# Editing a nanobody against a group II intron maturase-specific domain

The site posed a problem of mixed chemistry. Its helices carried many lysines and arginines, interspersed with nonpolar side chains and a lone aspartate, and beside them ran an alanine-rich loop. A binder had to cover this surface without stripping water from charged groups and leaving them unpaired.

The target was a group II intron maturase-specific domain-containing protein, possibly a single domain of it: MMFTAFLPAISNQALKRLSKTVRSWGLHRRTAQESSDLARTVNPVVRGWMNYYGRFYRSALYPLLDRINTYLLRWIQKKYRVGTKQALRRLARGHTSRPKYFAHWTWAAPAGARLRTTRAV

The starting binder was a nanobody (VHH): QVQLVESGGGLVQAGGSLRLSCAASGFTDSILVVHWYRQAPGKEREWVAAITYILDRIHYADSVKGRFTISRDNAKNTVYLQMNSLKPEDTAVYYCNVAVLDDDDDDPDYWGQGTQVTVSS

Structure prediction before any mutation:
Amino acid sequence: MMFTAFLPAISNQALKRLSKTVRSWGLHRRTAQESSDLARTVNPVVRGWMNYYGRFYRSALYPLLDRINTYLLRWIQKKYRVGTKQALRRLARGHTSRPKYFAHWTWAAPAGARLRTTRAV
Amino acid sequence: QVQLVESGGGLVQAGGSLRLSCAASGFTDSILVVHWYRQAPGKEREWVAAITYILDRIHYADSVKGRFTISRDNAKNTVYLQMNSLKPEDTAVYYCNVAVLDDDDDDPDYWGQGTQVTVSS
């Protein structure tokens, strides 16, 4: 039996812990691996998070799940030596052809992204 | 010098509206995401909304979805939180948080000083 009353600790602290976990995977540095290897690493953990937090804190996960998409984008850029625009196209095509390839894509799809011209301050 | 300045807070009656601003300056690294958080007296800081820069995605906490709208003005390097249909439970100090891209995987983030929002019944 889970104590839902203890889920307030999943607010800021828990999100920080999950974020550090995602960062610790170093997805963007795994250029010797294939996308299936990345999915094998990410999916079991992320499914666990989606199941555990999905009842009460689903929307709070969305930025974290989208950060995984950002690391996947950086992985494409480094592995295939392409710029942001082409990497976004590859990521979007991957999602379109296999919408559940990464578990989090069911909640935070890397939809057909448009490039923005103003990024830096 | 990196600066984040929140503004737009104040006292408003229930059902009213406010627009918060987060003006960013001095950033030399690419912004990944801007978050809004809030902290009510005696409570932990909670996540409210996010806008991601590279994937141009917007996310909301369930408690504010449909009432709050996050947006950005790239020319002014400013992110806004339009808050409509305000409720007394929205009373809190609202904080802007900016995370930047760092190739060393130490994606540092920056916090503003906060702006008080008080919703009276």

All structures and binding outcomes here were computed, not measured. Residues are numbered sequentially along each chain, not by an antibody scheme.

In the starting model, binder H35, W47, A50 and H59 gathered around target P63, while CDR2 lay against target D66 and N69 and CDR3 reached target R23 and R74. Each candidate was a single edit to the best design so far and was compared with it.

## Candidate 1: A99E

The predicted effect of A99E, in CDR3, was stronger binding. Alanine had only grazed target R67. Glutamate lay against that residue, formed salt bridges with target K16 and R67, and hydrogen-bonded to target S19. The binder also shifted, bringing its N97 and D109 to target K16 and losing the bond from its Y60 backbone to target S59. An acid plausibly suited this basic patch, although the shift may have contributed. The edit was carried forward.

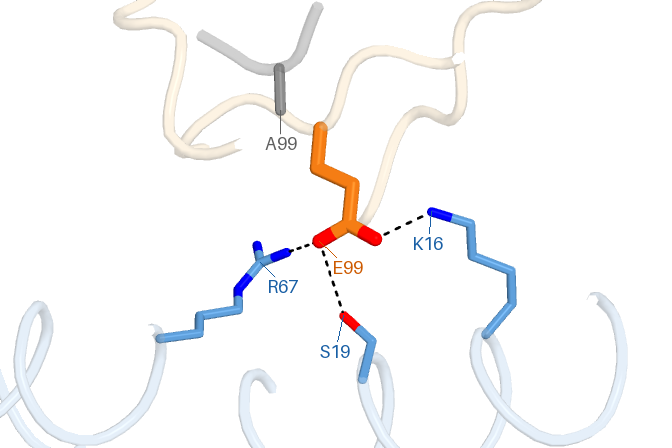
A99E is shown with the old side chain in gray, the new one in orange, and target K16, S19 and R67 in blue. These views use one predicted model apiece and draw its polar contacts as dashes; a bond that most other predictions lack is treated as absent in the text.

## Candidate 2: R57L

After R57L, in CDR2, the binder was predicted to bind far more loosely. Arginine had rested against target D66 and A113, forming a salt bridge with D66 and a hydrogen bond to the backbone of target A109. A leucine side chain can make neither polar interaction, which may explain the loss, but the variant could not be placed reliably on the target. The binder kept R57.

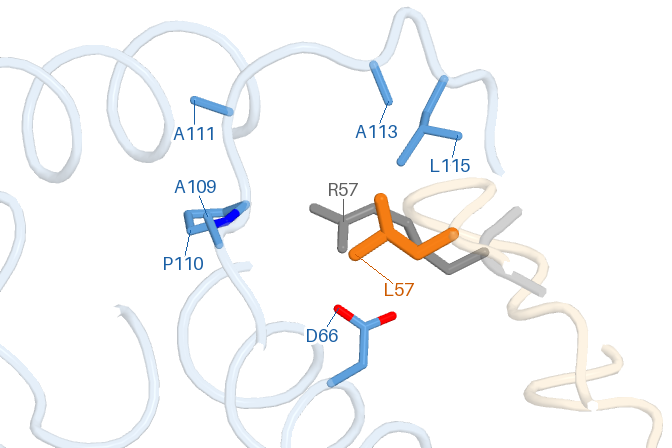
R57L is shown with target D66, A109, P110, A111 and A113.

## Candidate 3: R57N

According to the prediction, R57N made the binder worse at holding the target. Its position on the target was uncertain, so no new contacts could be assigned. Asparagine can donate hydrogen bonds, but it is neutral and was probably too short to link target D66 to the A109 backbone as arginine had. The edit was dropped.

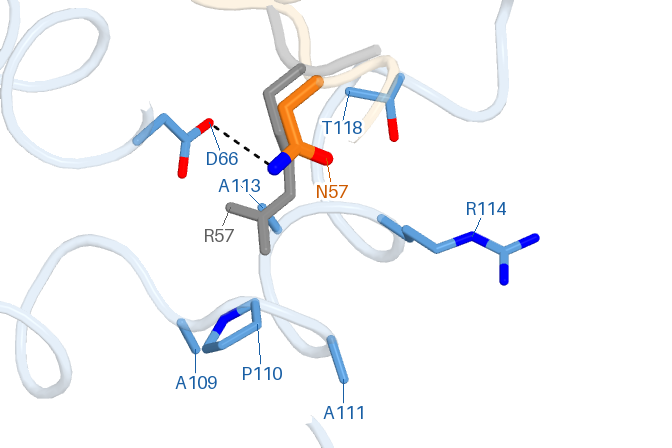
R57N appears beside target D66, A109, A111 and R114.

## Candidate 4: R57M

Taken alone, the R57M variant was expected to bind far less tightly than the best design so far. It too lacked a dependable bound structure. Methionine offers much of arginine's length and flexibility without the charged, hydrogen-bonding tip, so reach alone seemed insufficient beside target D66 and A109. Arginine stayed.

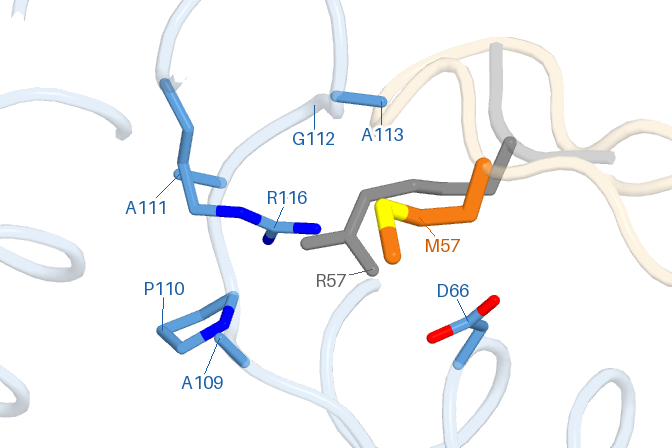
R57M is drawn with target D66, A109, G112 and A113.

## Candidate 5: L55F

Set against the best design so far, L55F in CDR2 came out ahead in predicted binding. Leucine had leaned on target N69, whereas phenylalanine also reached target D66, L88 and P110. The broad ring probably covered this partly nonpolar surface more fully.

Elsewhere, binder T52 gained contact with target P63 and a hydrogen bond to target D66, and the backbones of binder R45 and target N12 formed a hydrogen bond. Binder W47 left target P63, and binder H59 lost its bond to target D66. The edit was kept alongside A99E.

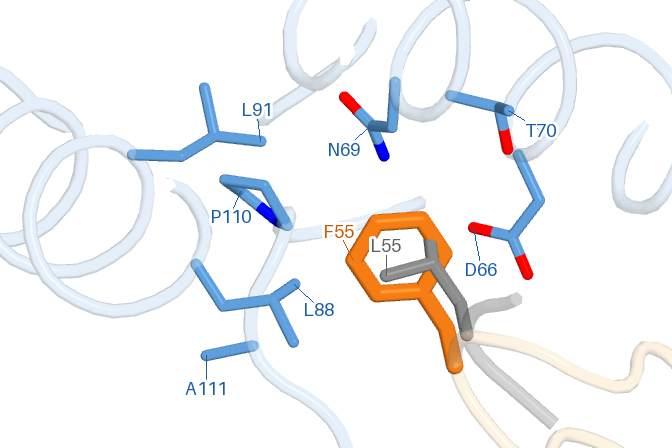
L55F is shown among target D66, N69, L88 and P110.

## Candidate 6: F55N

For F55N, the computed consequence was much weaker binding. No trustworthy placement emerged to show what became of the ring's contacts with target D66, N69, L88 and P110. A small polar amide would be a poor partner for leucine and proline, consistent with a need for nonpolar bulk here. The binder retained F55.

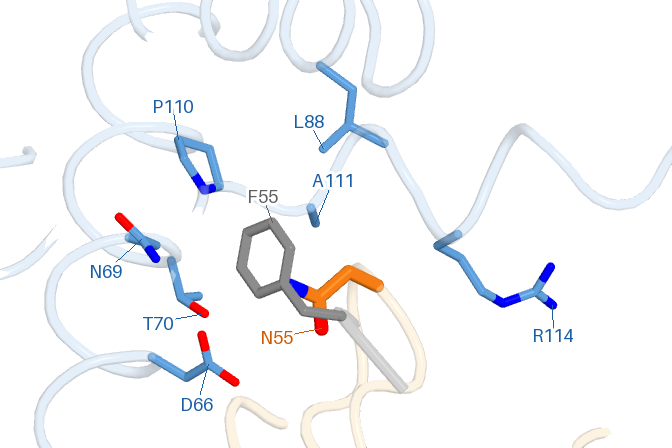
F55N appears with target D66, N69, L88 and P110.

## Candidate 7: T52Y

The expected effect of T52Y, in CDR2, was a large weakening of binding. Threonine had fitted against target P63 and D66 and hydrogen-bonded to D66. Tyrosine bonded to the P63 backbone instead and spread onto target R67 and T70.

Binder H59 picked up a bond to target D66, but framework residues R45, E46 and W47 lost interactions with target N12, A9 and L15, respectively. The larger ring touched more of the target yet may have disturbed how the binder sat. The edit was set aside.

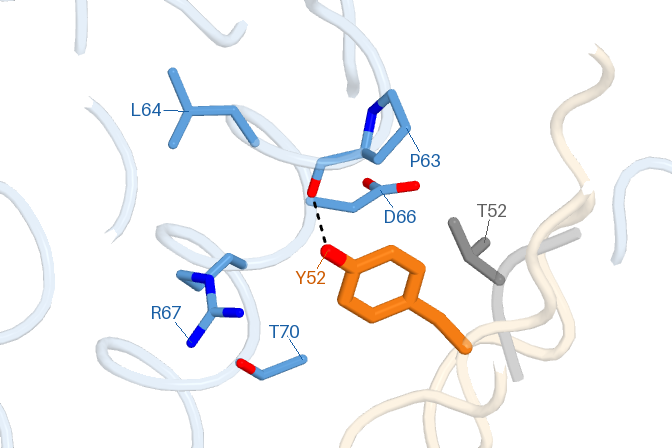
T52Y is drawn with target P63, D66, R67 and T70.

## Candidate 8: D102E

After D102E, in CDR3, the binder was expected to bind about as before. Aspartate had made no lasting contact with the target, and glutamate merely brushed target H28. Lengthening an acid at the edge of the interface apparently changed little, and the binder kept D102.

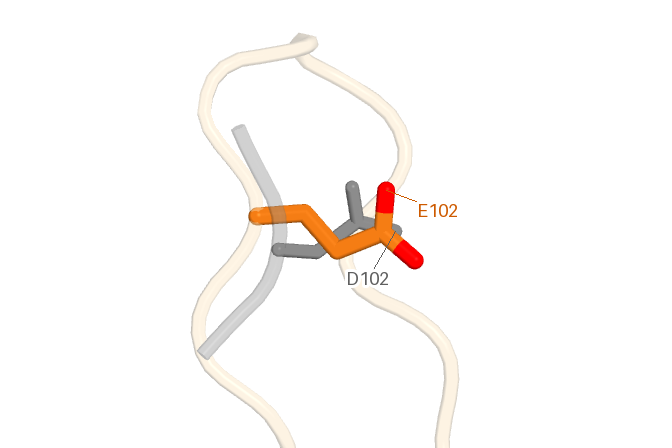
D102E is shown with no target residue near enough to be drawn.

## Candidate 9: R57I

According to the prediction, R57I left the binder far worse at holding the target. In the best design so far, arginine paired with target D66 and hydrogen-bonded to the backbones of target A109 and A111. Isoleucine's branched hydrocarbon could replace none of those bonds. That was the probable cause, though the modelled complex was too uncertain to inspect. The edit was discarded.

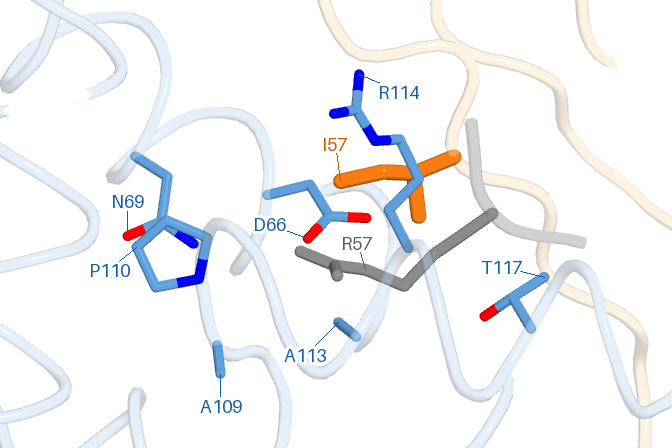
R57I appears beside target D66, N69, A109 and P110.

## Candidate 10: V33I

Taken alone, V33I in CDR1 was expected to tighten binding relative to the best design so far. Valine had scarcely reached target P63, while isoleucine settled against it. The added carbon plausibly closed a small gap beside the nonpolar proline ring. Binder I54 lost its contact with target L73, but the edit was carried forward with A99E and L55F.

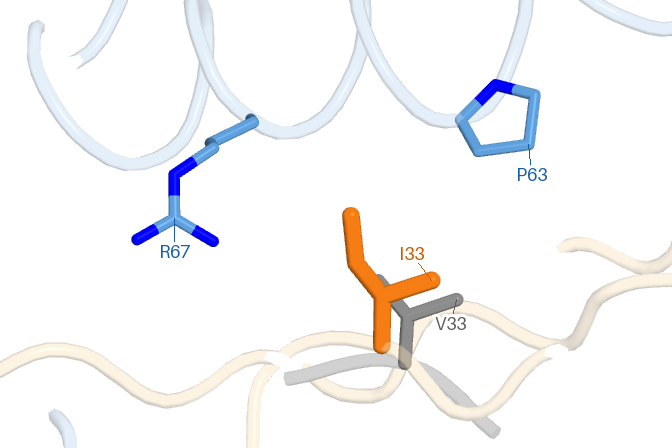
V33I is shown with target P63 and R67.

## Candidate 11: T52S

Set against the best design so far, T52S fell far behind in predicted binding. Serine kept a hydroxyl but only skimmed target D66, losing threonine's hydrogen bond to it and the contact with target P63. Despite some gains elsewhere, binder F55 also left target L88, and binder H59 left target P63.

Threonine's methyl group may have both filled space and oriented the hydroxyl. Together with the tyrosine result, this suggested a position with little tolerance for a change of size. Threonine stayed.

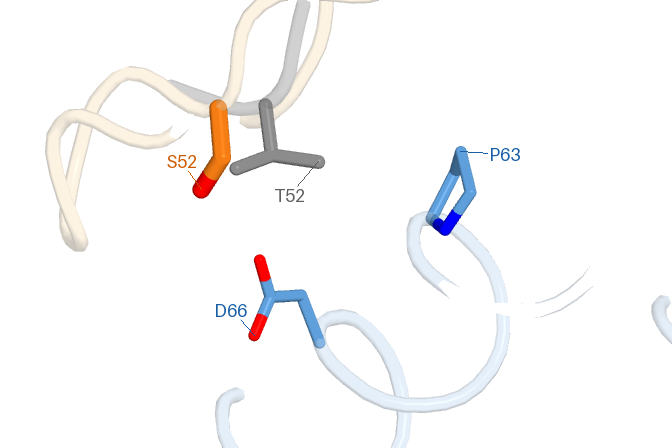
T52S is drawn beside target P63 and D66.

## Candidate 12: D107Q

For D107Q, in CDR3, computed binding held roughly steady. Aspartate had made only glancing contact with target R23, glutamine found no stable partner, and binder L101 slipped off target Y71. The charge seemed to contribute little in this design, despite its basic surroundings. The edit was not adopted.

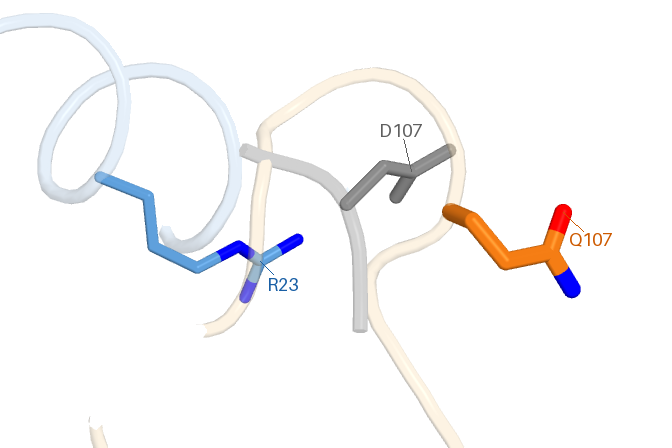
D107Q is shown with target R23.

## Candidate 13: R57L

In a binder now carrying F55 and I33, the predicted effect of R57L was much weaker binding. This time the contacts could be read. Leucine hardly met target D66 and A109, and arginine's salt bridge to D66 and bonds to the target A109 and A111 backbones were gone. Binder Y37 and R45 also lost contacts with target L15 and N12, respectively. New packing by binder W47, I54 and F55 apparently could not compensate, and R57 was retained.

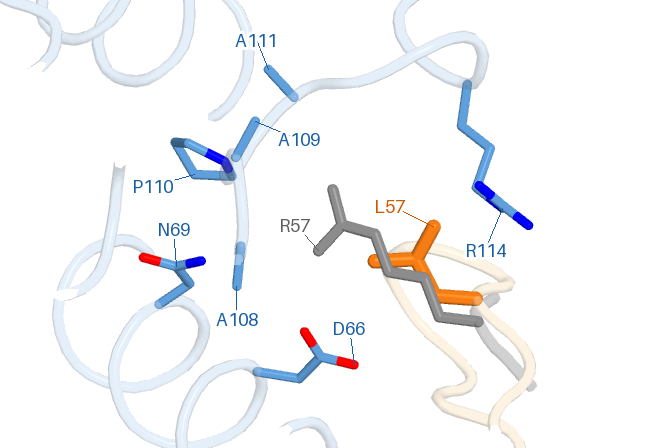
R57L appears with target D66, A108, A109 and A111.

## Candidate 14: L32I

After L32I, in CDR1, the binder was predicted to bind more tightly. Both side chains lay against target R67 and T70, so the contacts did not explain the gain. Isoleucine branches closer to the backbone and might have suited the local shape better. The edit was carried forward.

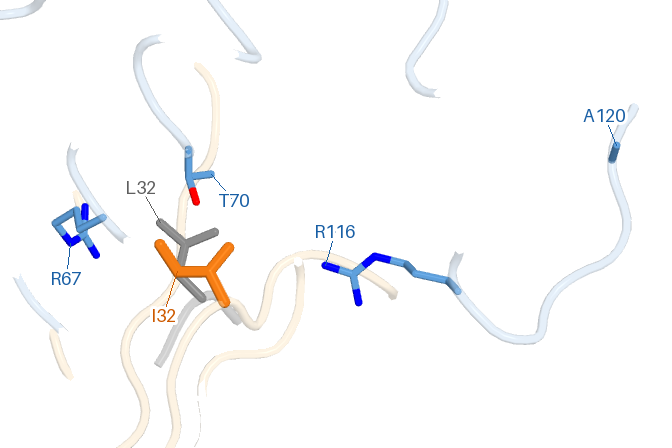
L32I is drawn with target R67 and T70.

## Candidate 15: N97E

According to the prediction, N97E in CDR3 made the binder about as good at holding the target as before. A hydrogen bond to target K16 became a salt bridge, while binder R45, W47 and K65 lost interactions with target N12, L15 and S59, respectively. Those losses may have offset the new pairing, or the lysine may already have had enough acidic partners. The binder kept N97.

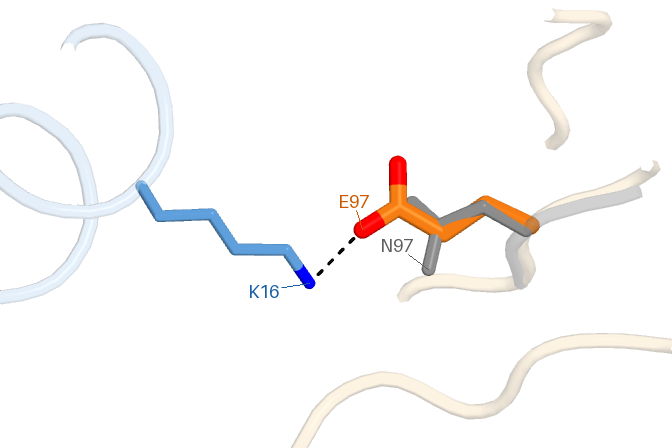
N97E is shown beside target K16.

## Candidate 16: I54M

Taken alone, I54M in CDR2 was expected to loosen binding relative to the best design so far. Isoleucine had lightly touched target T70, L73, L88, A113 and R114, whereas methionine rested on L73. Binder W47 and D107 gained contacts, but binder R57 lost its bond to the target A111 backbone, and framework interactions with target N12 and L15 were lost. Closer local packing may have come at the expense of the wider fit. The edit was dropped.

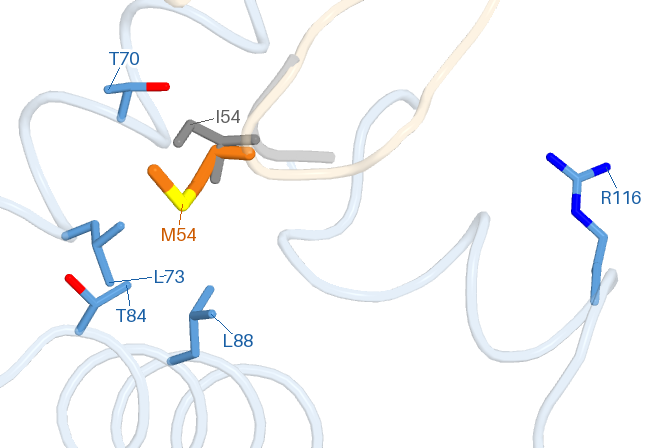
I54M appears among target T70, L73 and L88.

## Candidate 17: R57V

Set against the best design so far, R57V fell far short in predicted binding. Arginine had lain against target D66 and A108, salt-bridged D66 and bonded to the target A109 and A111 backbones. Valine only grazed target D66 and G112, and framework contacts around target A9 and N12 were altered. It presumably lacked both the reach and the polar tip to link helix and loop. The binder kept R57.

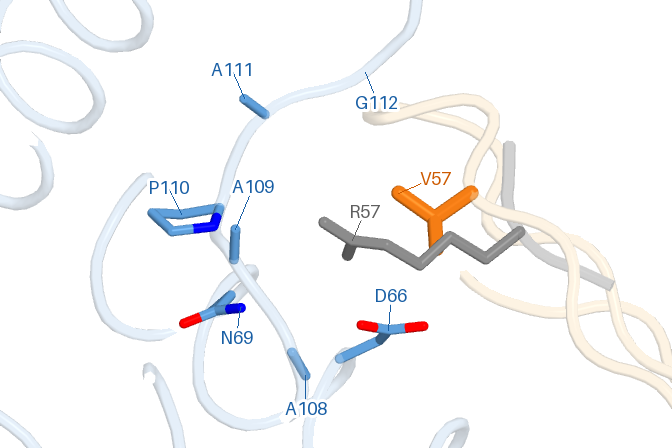
R57V is drawn with target D66, A108, A109, A111 and G112.

## The design with L32I, V33I, L55F and A99E

The best design overall combined these four edits: QVQLVESGGGLVQAGGSLRLSCAASGFTDSIIIVHWYRQAPGKEREWVAAITYIFDRIHYADSVKGRFTISRDNAKNTVYLQMNSLKPEDTAVYYCNVEVLDDDDDDPDYWGQGTQVTVSS

It was predicted to bind far better than the starting nanobody, and its interface was modelled with confidence.

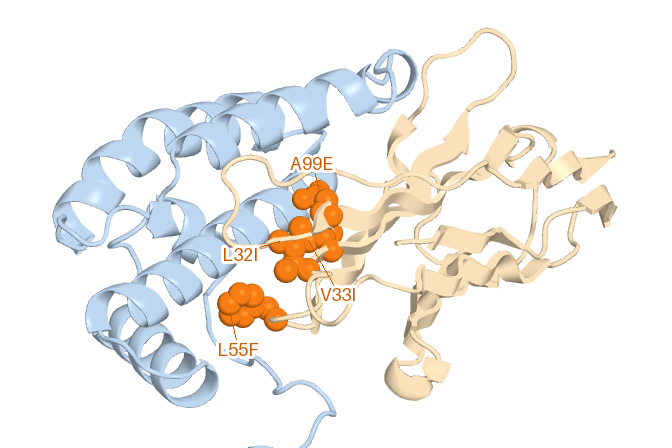
The whole final complex is shown with the target in pale blue, the binder in pale orange and the side chains that differ from the start as orange spheres.

## What this target wanted from a binder

The predictions favored a closely fitted CDR2 around target D66. At binder position 57 they favored arginine, which paired with that acid and bonded to the target loop backbone at A109 and A111. Every replacement tried was uncharged, so the roles of charge and shape were not separated. Binder position 52 was best served by threonine, and position 55 by an aromatic ring reaching target L88 and P110. In CDR1, isoleucine was preferred at position 33, against target P63, and at position 32, against target R67 and T70.

On the basic face, the predictions favored glutamate at binder position 99, which in the final model paired with target K16, R23 and R67. Binder D103, D105, D107 and D109 also formed salt bridges there, though D107 had been replaceable in an earlier design and the others were untested. Placement seemed to matter more than total charge, since an extra acid at binder position 97 brought no predicted gain.

The predictions argued against neutral replacements for binder R57, a small polar residue at 55, shrinking or greatly enlarging T52, and methionine at 54. Several of those edits also disturbed framework contacts with target N12 and L15, though a similar loss was tolerated with N97E. Overall, the predictions favored a well-placed acid and modest gains in nonpolar packing that left the binder's R57 and T52 bonded to target D66.